Engineer: Which surface of the target does the binder cover?

Analyst: It covers a mostly helical face and an adjoining loop of a DUF2004 domain-containing protein from Acaryochloris. The binder is a 94-residue minibinder that lays its strands across this face. Every structure and change in binding discussed here is computed, not measured.

Engineer: The target sequence is: MFEIPYFGKIDNQNLPDYLETEIQFDKKSVELDLNFEALSLGEVELHQIKVFLGLLPQNIRLAQKYLNHLAKDNELVVEYFECHQDLIEDYGLRLELGTLILTRVGIYPSNECYSVFDFTFPNDLSDRFLSVVLNHDSCLIDITHES

The starting binder is: MKKLMIILENGGEYSILTMSLPEVDEDGNVTIYTNTHKVPKLSKEERKEFMEEKLEEFLDEYGLDLEDFEFFEFDDDDDDDLFLVNIDTEEDDN

Co-folded model of the target and the binder:
């Protein structure tokens, strides 16, 4: 039996494929999922999960900073906002990275792409994400446009 | 495995340095030790020295040396907030 932040006690003899819950961050609901993908987890992997989740608020702030560090003329940023030009006209939204909110954190303990932080427009106005990918040490792996 | 997370957040008159050291005990409980410092406006070199001094003081409280950690992305000369994420060296703690 393992105690995991946000998820409570987990039976290490019968790990599910994934766990999911909802957390509050900055008074907004964020989906949090932990994806075991039929892995057998040793003490090292469990340690990494506990540490990463124990620092989740810090990891979220770090993901936000990595995203906001992108230059405005970055191809990813330009492409993402070009897909959303209607939002200015229809809803008066500003097309800038500071408008995006975190909606999901996904954790993949078996993966070099350990964690994924999905950012998008508020109020479900878009099904496209800018996703910040961190490794288990919270180092930036990639930022991607997902749909 | 030992991990140290360091975040420097720029403010108007100061930056805020936050150092977080997670520890997992023998029972699997996680404790996050955190220390926060106001960092006055300093030259880039003075700020690095200030941060290293505070890191050494923080680590000394827990019997650790700064030399046991690898640093990534410490030096940045643009206007953005500086993020410093340190990766613990893998040690067998036997």
């Amino acid at each position: 039996m393992f105690e995991i932040p946000y998820f409570g006690k987990i039976d290490n003899q019968n790990l599910p494929d994934y766990l999911e819950t909802e957390i509050q961050f900055d008074k907004k609901s964020v989906e949090l999922d932990l994806n075991f993908e039929a892995l057998s987890l040793g003490e090292v992997e469990l340690h990494q999960i506990k540490v990463f989740l124990g620092l989740l608020p810090q990891n979220i702030r770090l993901a936000q900073k990595y995203l906001n560090h992108l230059a405005k003329d970055n191809e990813l940023v330009v492409e993402y906002f070009e897909c959303h030009q209607d939002l200015i006209e229809d809803y008066g939204l500003r097309l800038e990275l500071g408008t995006l909110i975190l909606t999901r954190v996904g954790i993949y303990p078996s993966n070099e792409c350990y964690s994924v932080f999905d950012f998008t427009f508020p109020n479900d106005l878009s099904d496209r994400f800018l996703s910040v990918v961190l490794n288990h040490d919270s180092c930036l792996i990639d930022i991607t446009h997902e749909s | 495995m030992k991990k140290l997370m360091i975040i420097l957040e720029n403010g108007g008159e100061y930056s805020i340095l936050t150092m977080s050291l997670p520890e997992v005990d023998e029972d699997g409980n996680v404790t996050i030790y955190t220390n926060t410092h106001k960092v006055p406006k300093l030259s880039k070199e003075e700020r690095k020295e200030f941060m290293e001094e505070k890191l050494e003081e923080f680590l000394d409280e827990y019997g650790l040396d700064l030399e046991d950690f690898e640093f990534f992305e410490f030096d940045d000369d643009d206007d953005d907030d500086l993020f410093l994420v340190n990766i613990d060296t893998e040690e067998d703690d036997n």

How do they meet?

Analyst: On the binder's first strand, K3 hydrogen bonds to the target loop at H136 and S138, while M5 and I7 lie against target Q58. Binder P22 and I32 cover a nonpolar patch made of target V51, G54 and L55. Nearby, binder V24 meets target H47, and binder G28 and V30 engage target K50. Each variant is compared with the parent sequence, the best design so far.

Engineer: What does F83E do, on the binder's fifth strand?

Analyst: It performs about the same as the parent sequence in silico and is not kept. Neither the aromatic ring nor the acid holds a lasting contact with the target. Binder N86 gains a hydrogen bond to the backbone of target D137, without evident benefit.

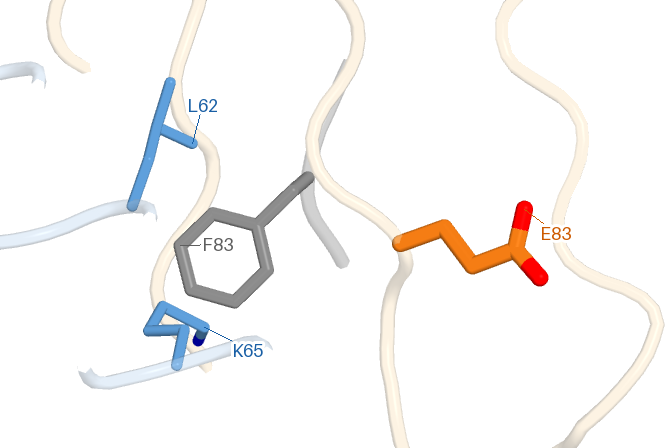
F83E near target L62 and K65, with the old side chain gray, the new one orange and target residues blue. The close-ups each come from a single predicted structure, whose polar contacts are dashed; the description keeps to bonds found in a majority of the models.

Engineer: And L21Y, on the second strand?

Analyst: This variant outperforms in silico and becomes the parent sequence. Neither leucine nor tyrosine steadily touches the target, so the contacts don't explain the gain. An effect on the binder's own fold is one possibility.

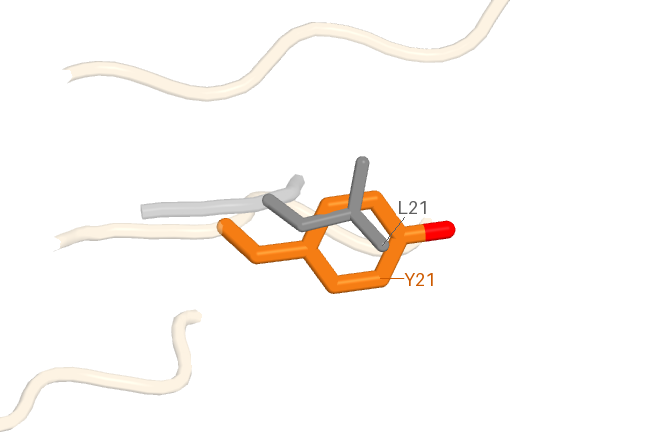
L21Y, with no target residue close enough to be drawn.

Engineer: How does D75F fare, on the fourth strand?

Analyst: It comes out level in silico, so D75 stays. Trading a charge for an aromatic ring is a big chemical change, but neither side chain settles against the target.

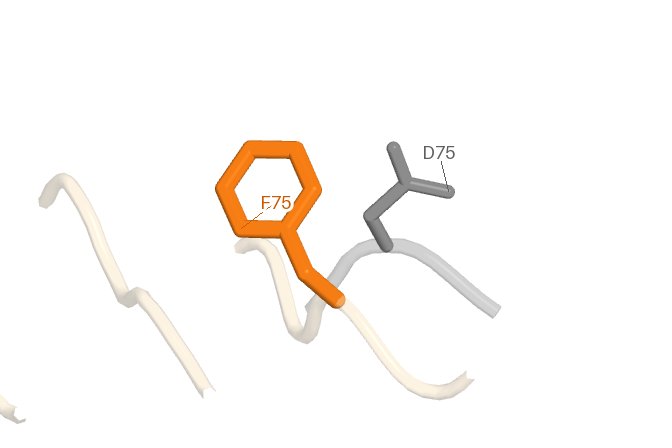
D75F, with no target residue near enough to show.

Engineer: What about L8Y on the first strand together with P22A on the second?

Analyst: The pair outperforms the parent sequence in silico, and both swaps carry forward. Position 8 loses its backbone hydrogen bond to target K65. Proline at 22 touches target V51 and L55, whereas alanine keeps only L55. Meanwhile, binder M1 reaches target H47, and binder K3 settles against target V51, giving up its packing on target D137 and moving its hydrogen bond from the backbone of H136 to that of D137. Alanine restores a backbone NH that proline lacks, which may help the strands sit better, but neither swap can be credited alone.

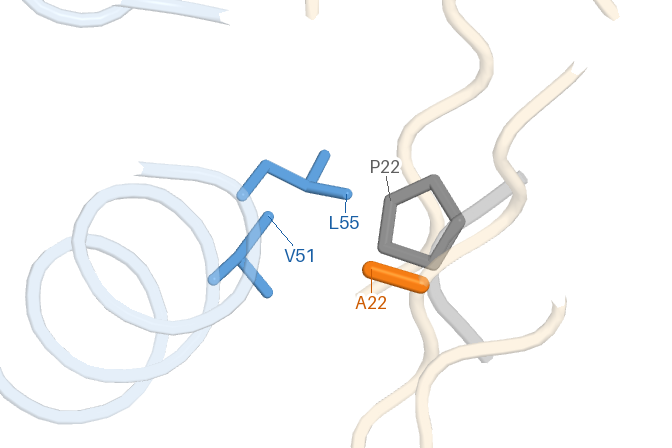
P22A beside target V51 and L55.

Engineer: What happens with F74Y, on the fourth strand?

Analyst: The result is a tie in silico, and F74 remains. Phenylalanine rests against target K65, Y66, H69 and L70. Tyrosine, with its added hydroxyl, keeps only H69 but also hydrogen bonds to it. The polar bond may offset the narrower packing.

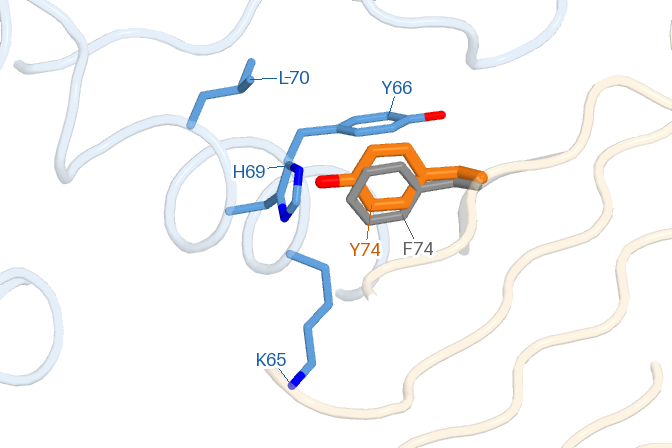
F74Y with target K65, Y66, H69 and L70.

Engineer: And N86E, on the fifth strand?

Analyst: It matches the parent sequence in silico and is set aside. Asparagine grazes target D137, while the negatively charged glutamate finds no steady partner. Binder K3 trades its salt bridge to target D137 for a hydrogen bond to S138, binder M5 gains target N59, and binder F74 and D79 let go of target K65. These shifts appear to cancel.

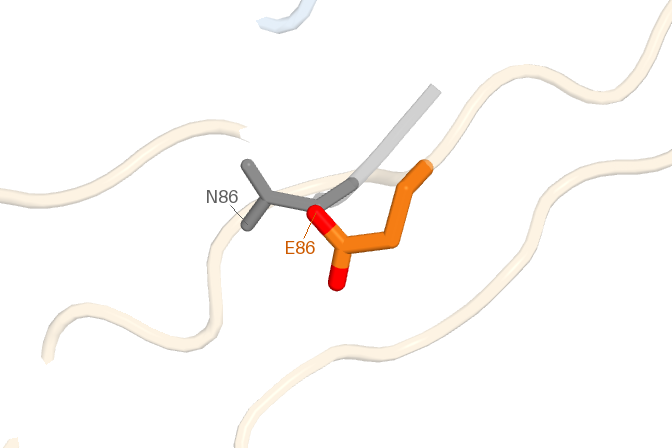
N86E, with no target residue within drawing range.

Engineer: How about D88Y, in the loop after that strand?

Analyst: There is no real change in silico, so D88 stays. Aspartate makes a backbone hydrogen bond to target D137, though it puts two negative charges close together. Tyrosine replaces both with packing against D137. Binder K3 again exchanges its salt bridge for a bond to target S138, and binder F72 and F74 lose target Y66 and H69, respectively. Relief from repulsion may balance those losses.

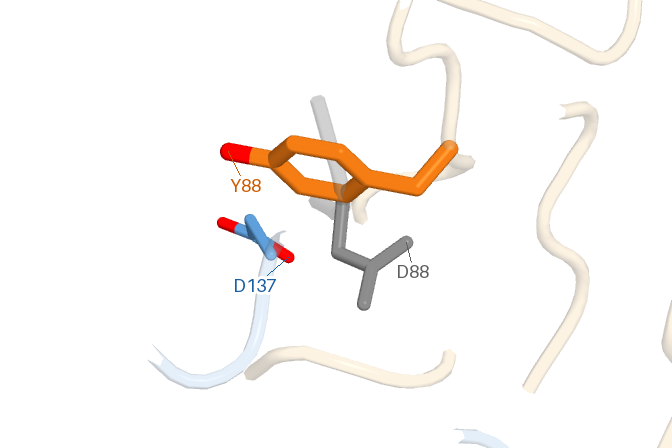
D88Y beside target D137, with the old binder laid onto the new pose.

Engineer: What does D78E do, in the loop between the fourth and fifth strands?

Analyst: It runs even with the parent sequence in silico and is dropped. Aspartate only brushes target H69 and K72, while the longer glutamate lies against K72 and forms a salt bridge. Such a pair at the rim may add little because water competes for both charges.

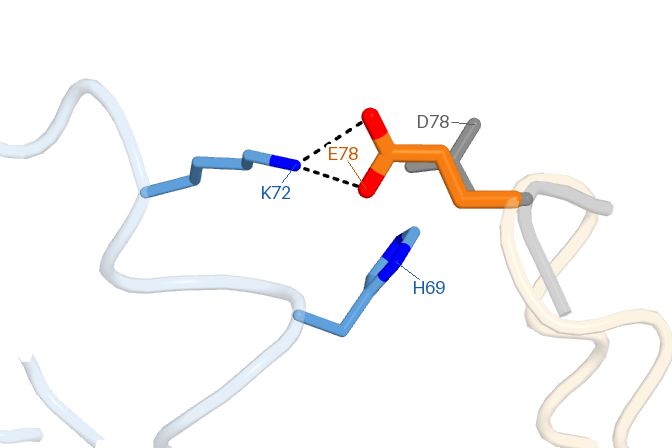
D78E near target H69 and K72.

Engineer: And K3F on the first strand with V85Y on the fifth?

Analyst: That variant underperforms by a wide margin in silico, and neither swap is kept. In the parent sequence, K3 lays its hydrocarbon stem on target V51 and L55, while its charged tip bonds to the backbone and acid of target D137. Binder V85 sits against target L62. The variant cannot be placed reliably, so its contacts are unknown. Phenylalanine cannot make lysine's polar bonds, and tyrosine may be too bulky at 85, but either or both could be responsible.

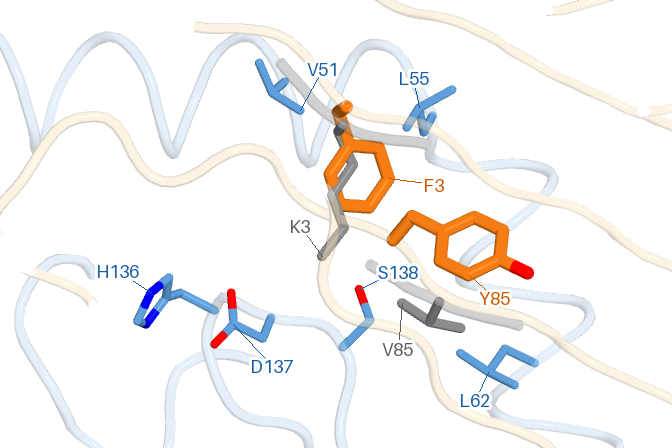
K3F and V85Y laid onto the earlier design's pose, with target V51, L55, L62, H136, D137 and S138.

Engineer: What comes of V24A, on the second strand?

Analyst: In silico it is on a par with the parent sequence, which keeps V24. Alanine still reaches target H47, suggesting that valine's branches are dispensable here. Elsewhere, binder D76 gains contact with target K65, and binder I32 slips off target L55.

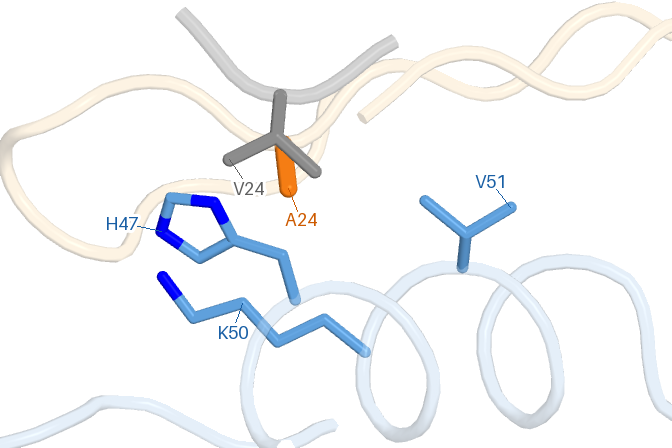
V24A with target H47, K50 and V51.

Engineer: How about M1L, at the start of the first strand, with the loop swap D79N?

Analyst: Together they make little difference in silico, and neither is adopted. Leucine covers target H47, Q48 and V51 as methionine does, fitting their similar nonpolar character. The uncharged asparagine loses aspartate's salt bridge to target K65, and binder M5 picks up target L62. Either that bridge matters little or the other changes compensate.

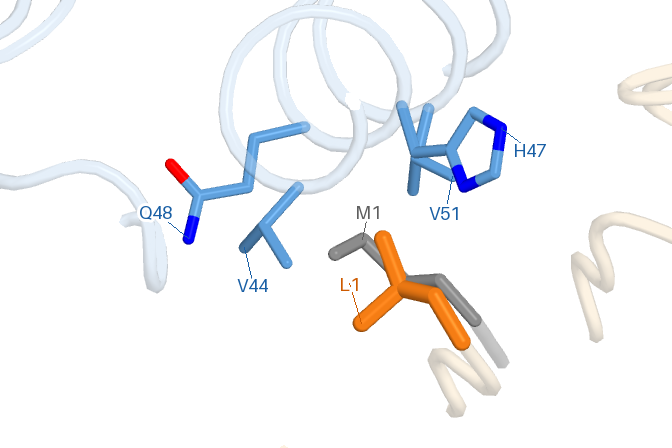
M1L beside target V44, H47, Q48 and V51.

Engineer: And I7L, further along the first strand?

Analyst: Leucine outperforms isoleucine in silico and enters the parent sequence. Both lie against target Q58, but with leucine, binder T18 gains a hydrogen bond to target R61, while binder I32 loses target L55. Moving the side chain's branch away from the backbone may let this part of the sheet fit the helix better.

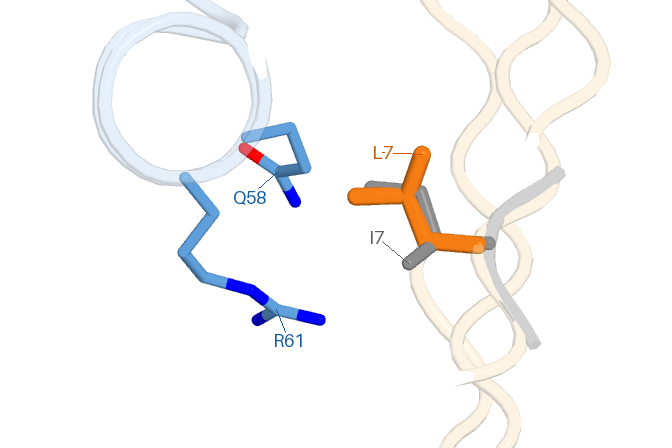
I7L next to target Q58 and R61.

Engineer: What does the loop swap D88A do?

Analyst: It underperforms in silico, so aspartate remains. The backbone hydrogen bond to target D137 disappears, and alanine offers no steady contact in its place. The salt bridges from binder K3 to target D137 and binder D79 to target K65 also go, although K3 gains target S138 and binder M5 gains target L62. Since tyrosine is tolerated at 88, losing touch with D137 seems a likelier cause than losing the charge.

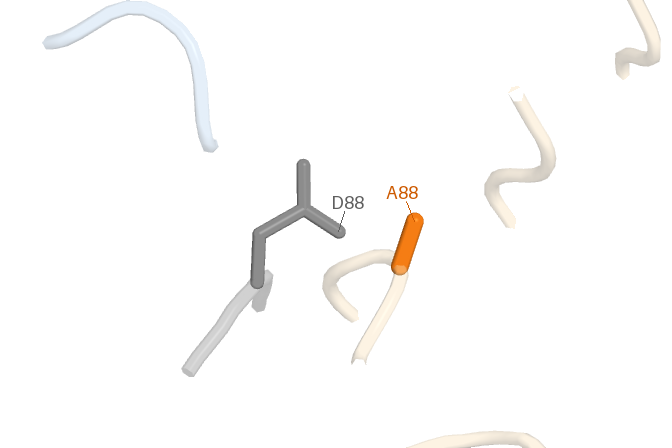
D88A with the old binder laid onto the new pose and no target residue close enough to draw.

Engineer: And L7V combined with D88A?

Analyst: This variant underperforms heavily in silico and is discarded. Where leucine rests on target Q58, the shorter valine only skims Q58 and R61, and binder A88 again has no partner. The binder shifts, with T18 losing target R61, F74 losing target K65, and K3 trading its salt bridge for a bond to target S138. The drop exceeds that of D88A alone, which suggests that reach at position 7 matters, at least alongside A88.

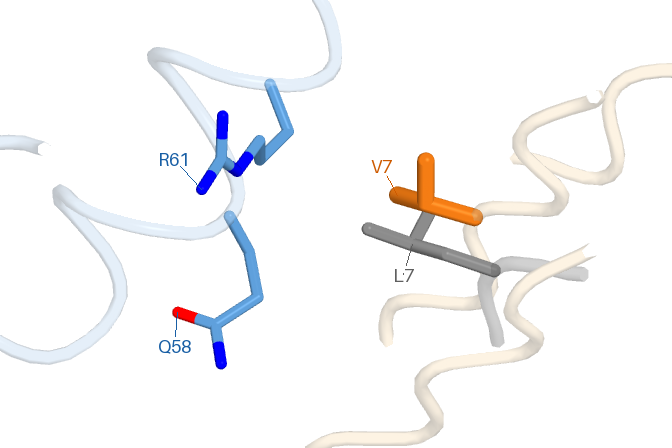
L7V next to target Q58 and R61.

Engineer: How does V85I fare, on the fifth strand?

Analyst: It ties with the parent sequence in silico, and V85 stays. Both branched, nonpolar side chains meet target L62, so the extra carbon seems to fit without helping. The hydrogen bond from binder T18 to target R61 is lost at no clear cost, so that bond alone may not explain the gain from I7L.

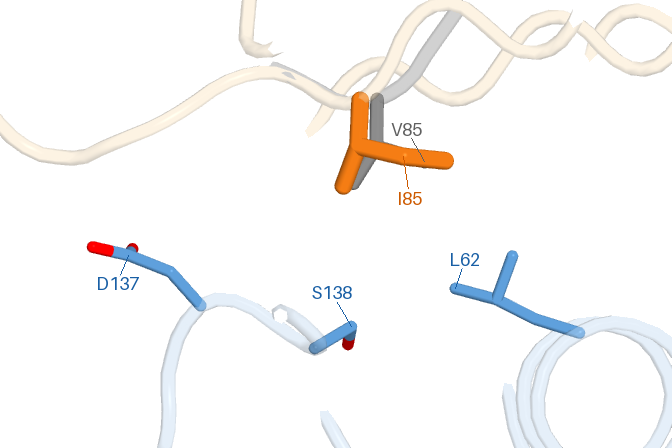
V85I with target L62, D137 and S138.

Engineer: What about D88P in the loop?

Analyst: Performance holds steady in silico, and the swap is not taken up. Proline leans on target D137 in place of the backbone hydrogen bond. Binder M5 and L7 gain target L62 and R61, respectively, while binder K3 loses its salt bridge, binder F72 loses target C139, and binder I87 loses target D137. Aspartate, tyrosine and proline all touch D137 and alanine does not, so some contact there may be what counts.

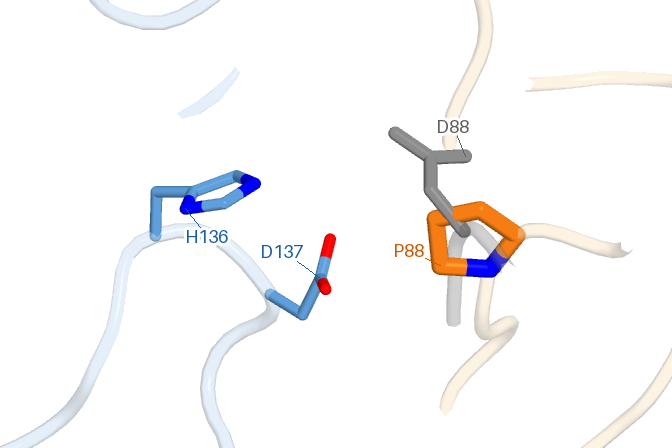
D88P beside target H136 and D137.

Engineer: And A22E, on the second strand?

Analyst: Glutamate underperforms severely in silico, so A22 is retained. Alanine sits against target L55, whereas the variant has no dependable placement from which to read contacts. A plausible reason is that a longer, charged side chain would have to shed its water and crowd into a nonpolar patch.

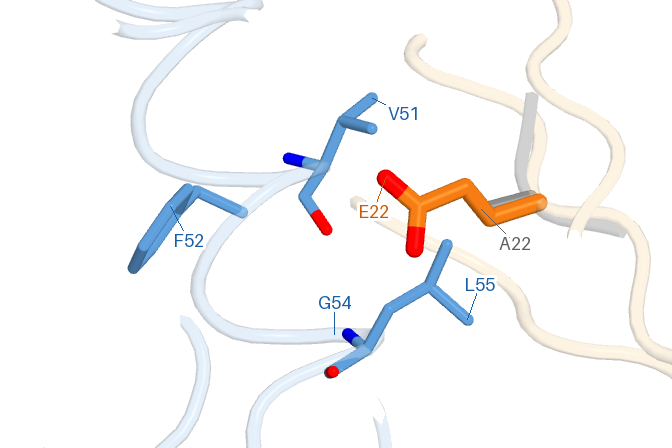
A22E laid onto the earlier design's pose, with target V51, F52, G54 and L55.

Engineer: What does T34E do, on the third strand?

Analyst: It outperforms the parent sequence in silico and is kept. Threonine scarcely reaches target Q58, while glutamate hydrogen bonds to it. Its extra length probably brings an acceptor within range of the glutamine's amide. Binder M5 also gains target L62, and binder K3 loses its salt bridge to target D137, which suggests that this bridge is expendable.

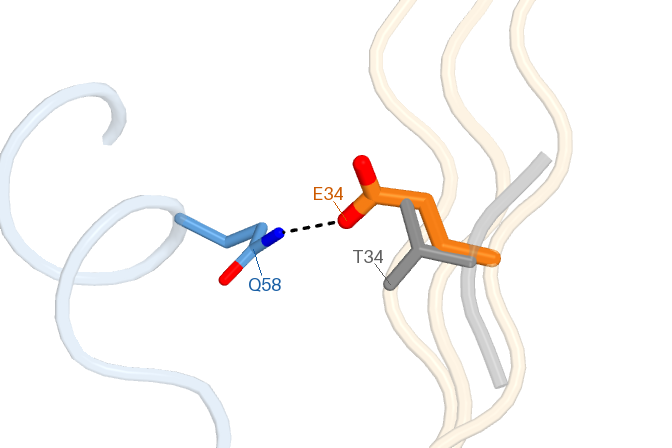
T34E beside target Q58.

Engineer: Which design is best overall?

Analyst: The one carrying I7L, L8Y, L21Y, P22A and T34E. It far outperforms the starting binder in silico, and its interface is predicted with confidence. Its sequence is: MKKLMILYENGGEYSILTMSYAEVDEDGNVTIYENTHKVPKLSKEERKEFMEEKLEEFLDEYGLDLEDFEFFEFDDDDDDDLFLVNIDTEEDDN

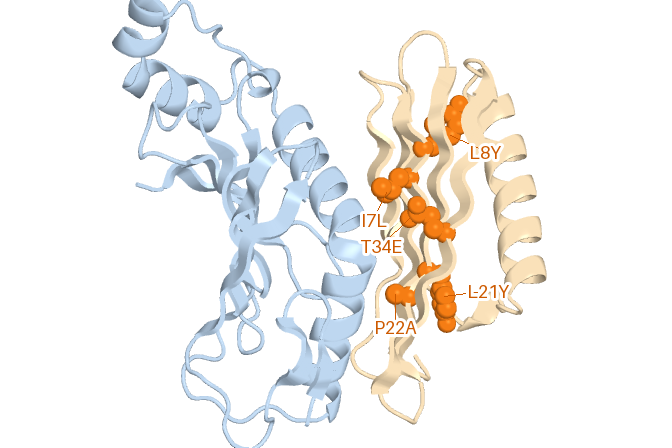
The whole final complex, with the target pale blue, the binder pale orange and side chains that differ from the start as orange spheres.

Engineer: So what does this target want from a binder?

Analyst: The predictions favor nonpolar cover along the helical face. Binder M1, M5, A22 and the stem of K3 cover target V51 and L55, while binder M5, F83 and V85 gather around target L62. At target Q58, they favor side chains with enough reach, namely leucine at binder position 7 for packing and glutamate at 34 for a hydrogen bond alongside S20. Tyrosine is favored at binder position 21, though no contact explains why.

Toward the edges, the modelled interface uses an aromatic ring at binder position 74 against target K65, Y66 and H69, with binder acids D76, D79 and D81 around that lysine. Target D137 is held through its backbone by binder K3, and is also met by position 88, where aspartate, tyrosine and proline serve about equally.

The predictions argue against glutamate at binder position 22, alanine at 88, especially with valine at 7, and the pairing of aromatics at 3 and 85. Individual salt bridges come and go with little apparent effect, so predicted binding seems to depend more on fit and reach than on added charge pairs.